The target is a DUF3783 domain-containing protein from Oscillospiraceae.

Target sequence: MKAHIAAAAPRAYHYGVKQADRQGLERVLEQLNISAKVIAPGQITQRVDRLDEPAPQGPFSGPAQSLLLLDGVDGELLQTLLAALKKEGVQVDYKAVVTPHNRQWTVLELLEELKRERQAIREAQKS

Starting nanobody, numbered sequentially: QVQLQESGGGLVQAGGSLRLSCAASGRISSRYSIGWFRQAPGKEREFVATVRLGTGLIVYADFVKGRFTLSRDNAKNMVYLQMNSLKPEDTAVYYCGAKPGLWVSLEAEDFLYWGQGTQVTVSS

The two are predicted to dock like this:
């Protein structure tokens, strides 16, 4: 089956989204038929391509920054999602798409790279 | 360092077409996104379309409504914006921008490199 919005079964993983934003995020994802899964703190060292595996139990903590990670989302759905999150006022620190390259990274490695990139952009803009 | 050069702007009657080109040079890689933004007098730069070079993922602004098509020639590091069914509201300076990084953003403030811009004027 090959459809522009249904063929890859769009999926979203989210980590560390603050309580004030969680309900709005989940509402938007549901409205757009994007299946969602929480990345638990114990999964921060798991690879992106293994996030559907069960999370380890226990009280874990991880980085404070929030992440929305999108898999199987085409350009039209991505634009619609970003517009809806903005309209709802949902705050997430980093949004990224799953790629063949980054699916082999751990969630922690991905967050660290996203933070490095933001810092570099902000530093360049202060020149 | 990335350098961007736009071309293809001009004057066209409403309903007409133009094709904008963006030549990218320098240290560009598959991790960059290249996109088109536009700016009308007195307004902020507005997102039009973008492509992520490594994956080919293309995103369009809602107002495009199928009138504009973004394409690329990877061998020449060229990105094209085919604009059809042009309206006077499309009158603006069009800028090619490049954004490094893994994160998804359609905001002009997250793009690091810019061309000089090319004027598109659509008469009624």

All structures, and all verdicts on binding, are computed rather than measured.

## Variant 1: L57K

Problem: The binder's Leu57, in CDR2, rests against target Asp74. Is L57K better, worse or a tie?

Solution: Predicted to be far worse, so the starting design remains the parent sequence. No reliable pose emerges to show new contacts. Position 57 may tolerate charge poorly, even beside an oppositely charged residue.

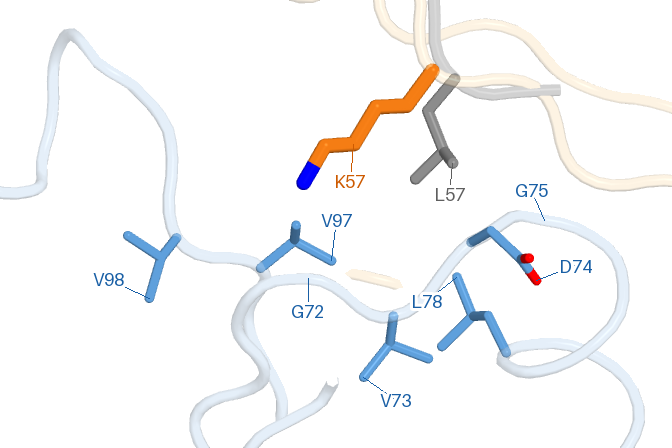
L57K near target Asp74 and Val97, with the old side chain gray, the new one orange and target residues blue. The close-ups each come from a single predicted structure, whose polar contacts are dashed; some don't hold up in repeat predictions, and the text doesn't count them.

## Variant 2: E107Y

Problem: Glu107, in the binder's CDR3, forms a salt bridge with target Lys86. Is E107Y likely to hurt binding?

Solution: Yes, the predicted loss is large. The binder's placement becomes uncertain, perhaps because a bulky, neutral ring cannot complement the lysine as an acid does.

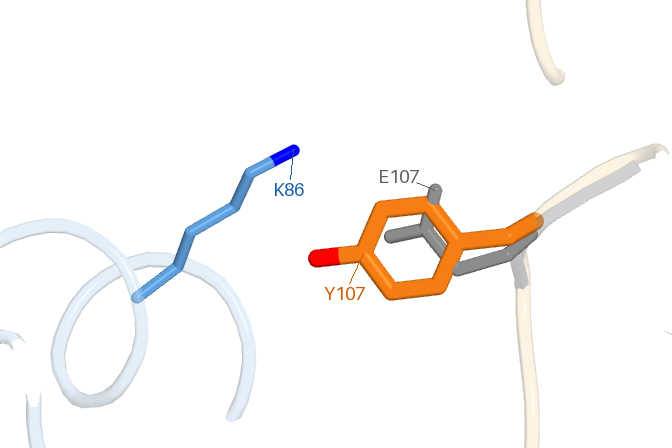
E107Y laid onto the parent's pose, beside target Lys86.

## Variant 3: L57E

Problem: Consider L57E, which replaces the leucine touching target Asp74 with an acid. Does it raise, lower or preserve binding?

Solution: It sharply lowers predicted binding, leaving no trustworthy pose. Repulsion from Asp74 could contribute, but lysine fails too, so the cost of burying either charge is the likelier explanation.

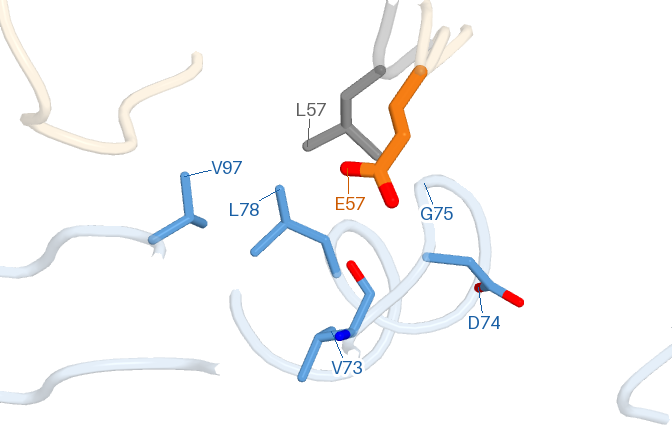
L57E beside target Asp74, Leu78 and Val97.

## Variant 4: E107R

Problem: E107R reverses the charge of the binder residue paired with target Lys86. Better, worse or tie?

Solution: Far worse, by prediction. There is no dependable complex to inspect, but a long, positive side chain would plausibly repel the lysine.

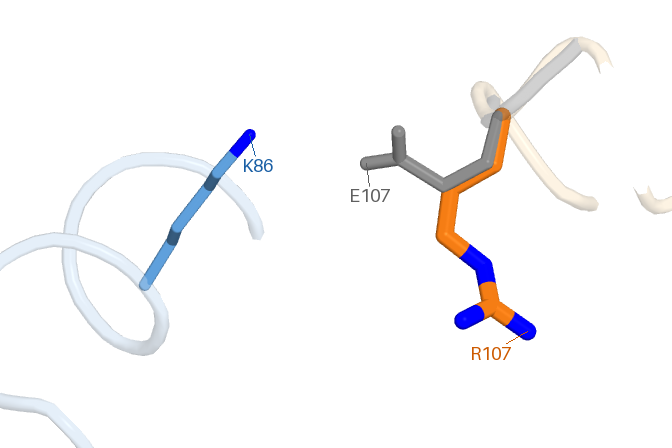
E107R superimposed on the parent's pose, with target Lys86.

## Variant 5: L112A

Problem: Leu112 in CDR3 leans on target Ala124. Would you expect L112A to hurt the interaction?

Solution: No, it is predicted to help, and it joins the parent sequence. Ala112 meets target Ile121, binder Tyr113 takes over the contact with Ala124, and binder Phe111 gains a backbone hydrogen bond to target Gln125. A smaller side chain probably lets the loop settle against this helix.

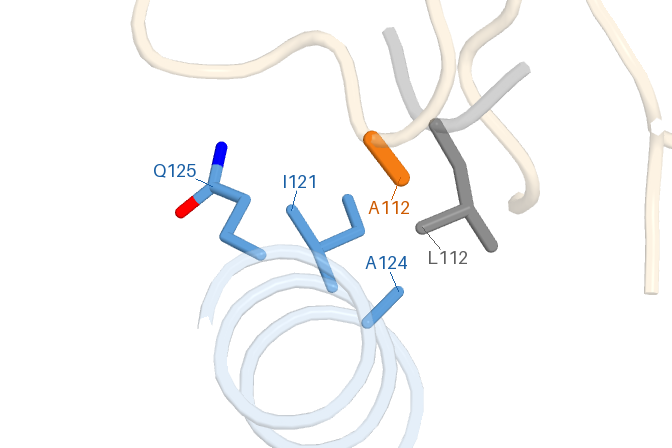
L112A with target Ile121, Ala124 and Gln125.

## Variant 6: R31I

Problem: Arg31 in CDR1 makes salt bridges with target Glu113 and Glu117. Does R31I raise, lower or preserve binding?

Solution: It greatly lowers computed binding, and no convincing pose remains. Isoleucine presumably leaves this acidic patch without a compensating charge.

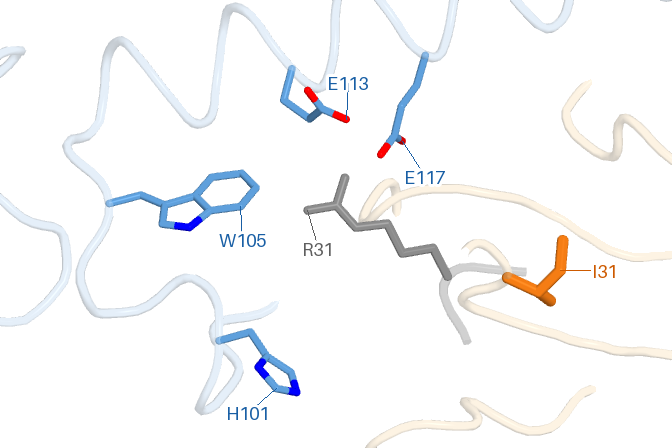
R31I near target Glu113 and Glu117.

## Variant 7: E107Y with Ala112

Problem: The parent sequence now carries L112A. How would you tag E107Y, which again removes the salt bridge to target Lys86: better, worse or tie?

Solution: Again predicted to be far worse, with no reliable pose. The gain further along CDR3 apparently cannot offset swapping this acid for a large ring.

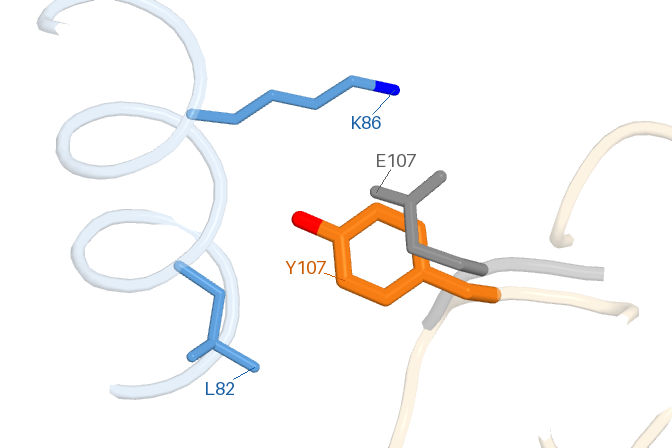
E107Y beside target Leu82 and Lys86.

## Variant 8: L57I

Problem: L57I keeps a hydrophobic side chain where the binder touches target Asp74. Can you tell whether it is likely to hurt?

Solution: Yes, it hurts predicted binding. Ile57 only grazes target Gly75, and packing is lost between binder Leu102 and target Glu117, and between binder Tyr113 and target Ala124. Branching next to the backbone may fit poorly here and shift the binder.

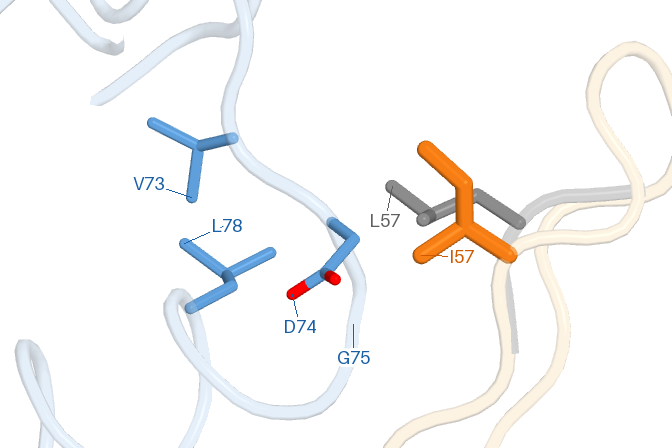
L57I with target Asp74 and Gly75.

## Variant 9: W103I

Problem: Trp103 in CDR3 lies against target Leu114, Arg118 and Ile121, with a backbone hydrogen bond to Glu117. Does W103I raise, lower or preserve binding?

Solution: It raises predicted binding and is carried forward. Ile103 keeps the hydrogen bond and contacts target Tyr94, Leu114, Glu117 and Arg118, while binder Val59 gains target Gly75. The compact side chain may nestle between helix and strand more easily than the broad indole.

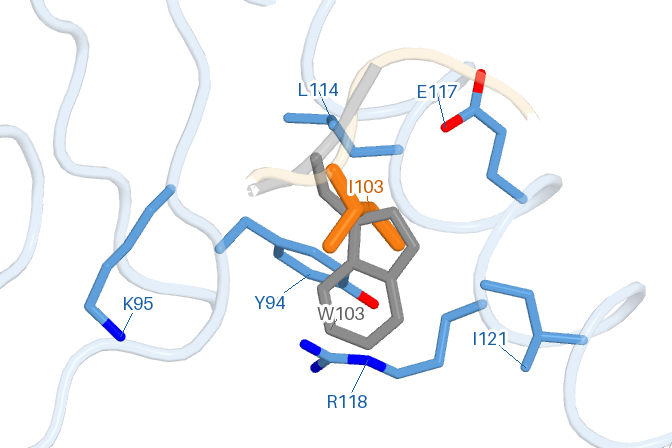
W103I among target Tyr94, Leu114, Glu117 and Arg118.

## Variant 10: Y113K

Problem: The binder's Tyr113, in CDR3, covers target Ala124. Is Y113K better, worse or a tie?

Solution: Worse, in the prediction. Lys113 hardly reaches the alanine, suggesting that a flexible, charged chain covers this small nonpolar spot less well than a ring.

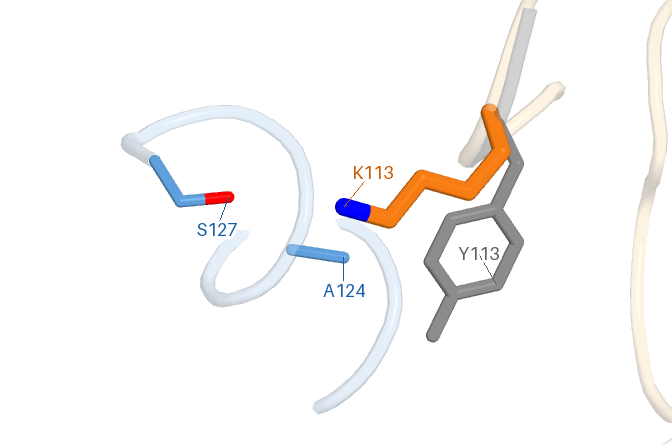
Y113K near target Ala124 and Ser127.

## Variant 11: F111Y

Problem: Phe111 in CDR3 hydrogen-bonds through its backbone to target Gln125. Is F111Y likely to do harm?

Solution: No, predicted binding stays about the same, and the parent sequence keeps phenylalanine. Tyr111 makes the same bond, so the added hydroxyl probably matters little to a main-chain contact.

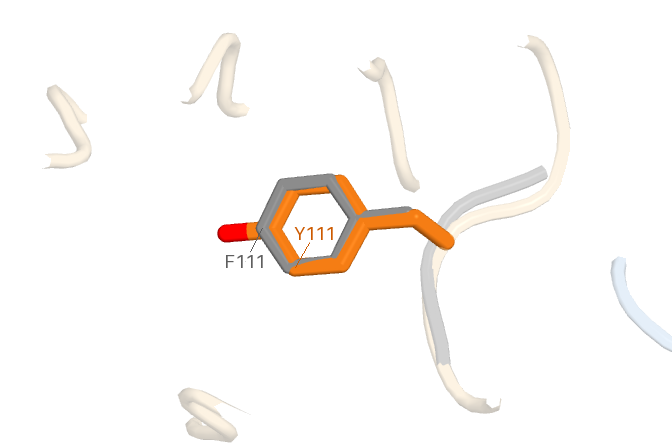
F111Y, with no target residue close enough to be drawn.

## Variant 12: T55I

Problem: Consider T55I, at a CDR2 threonine that only brushes target Thr99. Does it raise, lower or preserve binding?

Solution: It raises predicted binding greatly and enters the parent sequence. Ile55 now sits against Thr99, binder Leu57 gains target Val97, and binder Leu102 gains target Leu110 and Leu114. Binder Arg31 loses its salt bridge to target Glu113, and binder Val59 leaves target Gly75. The added nonpolar packing seems to outweigh these losses.

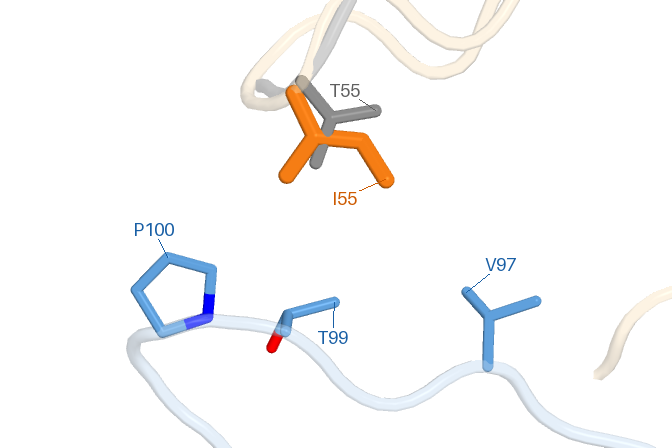
T55I beside target Val97, Thr99 and Pro100.

## Variant 13: L102N

Problem: Leu102 in CDR3 touches target Trp105, Leu110, Glu113 and Leu114, and its backbone bonds to Glu117. Which tag fits L102N: better, worse or tie?

Solution: A predicted tie, so leucine stays. The new asparagine keeps the backbone bond, lies against target Trp105 and Glu117, and hydrogen-bonds to target Asn102 and Glu117. Binder Val104 gains target Leu82, while binder Ile103 loses target Tyr94. Polar bonds apparently repay the lost hydrophobic contact.

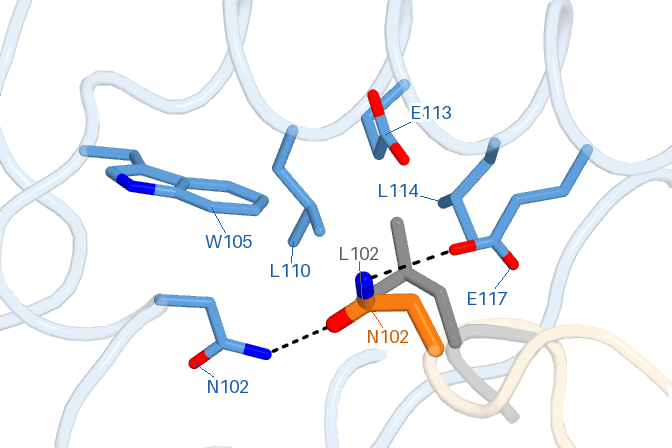
L102N among target Asn102, Trp105 and Glu117.

## Variant 14: D110L

Problem: Asp110 in CDR3 makes only glancing contact with target Ile121 and Gln125. Would D110L hurt the interaction?

Solution: Yes, severely, according to the prediction. Leu110 merely skims target Arg118 and Ile121, and binder Leu102 gains packing against target Glu117. These contacts do not explain the loss; the aspartate may support the loop's shape.

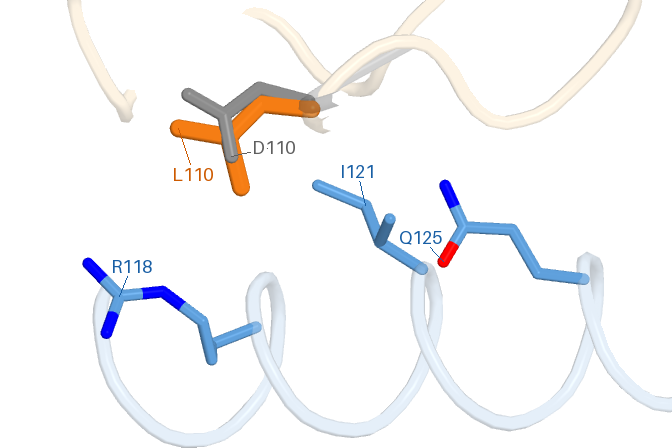
D110L near target Arg118, Ile121 and Gln125.

## Variant 15: L57Y

Problem: Binder Leu57 now touches target Asp74 and Val97. Does L57Y raise, lower or preserve binding?

Solution: It roughly preserves modelled binding and is not adopted. Tyr57 hydrogen-bonds to the backbone of target Val73 and Asp74 and lies against both, plus Gly75 and Leu78. Binder Val59 regains target Gly75, but binder Ile55 loses target Thr99, so gains and losses may cancel.

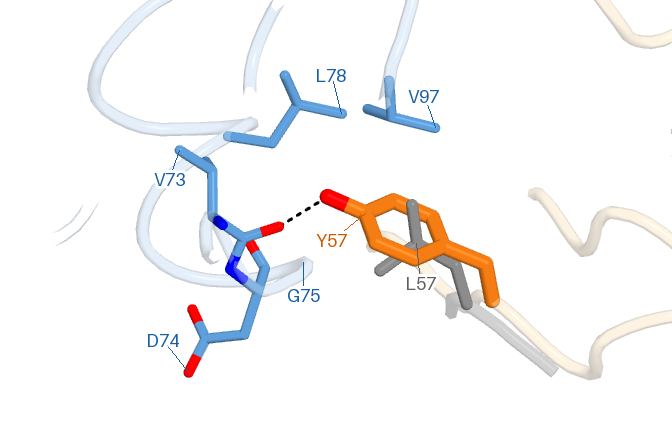
L57Y with target Val73, Asp74, Gly75 and Leu78.

## Variant 16: E107D

Problem: E107D shortens the binder's acid that bridges to target Lys86. Better, worse or tie?

Solution: A computed tie, and glutamate stays. Asp107 scarcely contacts the lysine, so a close salt bridge seems dispensable. Given the tyrosine and arginine results, what matters may be negative charge, modest size or both.

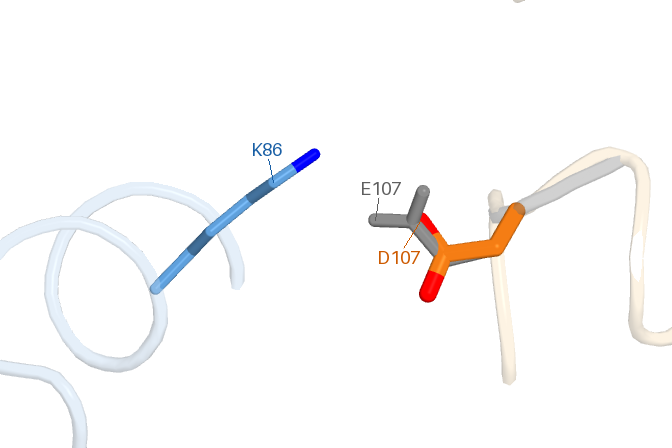
E107D beside target Lys86.

## Variant 17: L106P

Problem: Leu106 in CDR3 rests on target Leu82. Is L106P likely to weaken the interaction?

Solution: Yes, predicted binding falls steeply. Pro106 still touches Leu82, but binder Pro100 loses packing against target Glu117, and binder Ile103 against target Leu114 and Glu117. Proline's constrained backbone probably distorts the loop.

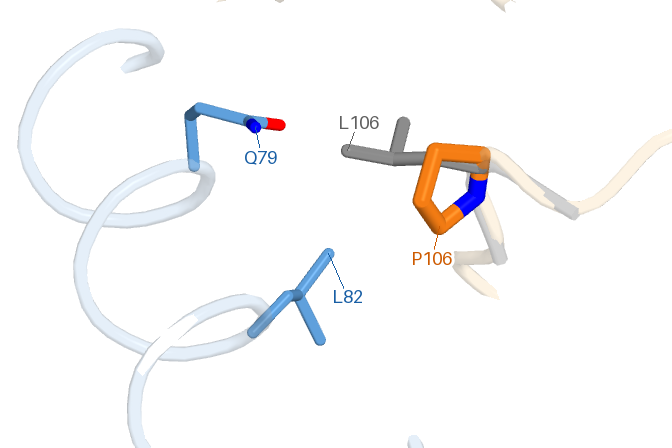
L106P near target Gln79 and Leu82.

## What this target wants

The best design carries the substitutions T55I+W103I+L112A and is predicted to bind far better than the starting nanobody.

Final sequence: QVQLQESGGGLVQAGGSLRLSCAASGRISSRYSIGWFRQAPGKEREFVATVRLGIGLIVYADFVKGRFTLSRDNAKNMVYLQMNSLKPEDTAVYYCGAKPGLIVSLEAEDFAYWGQGTQVTVSS

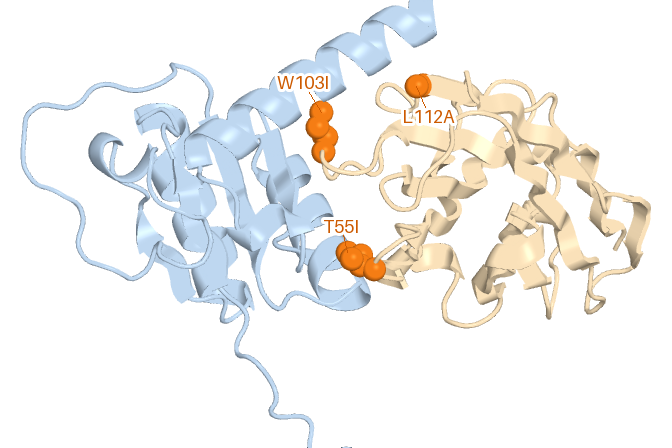
The final complex, with the target pale blue, the binder pale orange and the side chains of T55I+W103I+L112A as orange spheres.

The predictions favor a largely hydrophobic interface carried by CDR3. Binder Leu102 and Ile103 meet the target helix around Leu114, and both bond through their backbones to target Glu117. Position 103 prefers isoleucine to tryptophan, while 102 also accepts a hydrogen-bonding asparagine. Binder Val104, never varied, pairs with the target strand at Lys95, and binder Leu106 covers target Leu82. Further along CDR3, the favored choices are an acid at 107, aspartate at 110, either phenylalanine or tyrosine at 111, a small residue at 112 and tyrosine at 113.

In CDR2, the predictions favor isoleucine at 55, against target Thr99, and leucine or tyrosine at 57. They argue against charge or isoleucine at binder position 57, proline at 106, tyrosine or arginine at 107, and lysine at 113. They also discourage hydrophobic replacements for binder Arg31 and Asp110, although neither is among the final design's main contacts.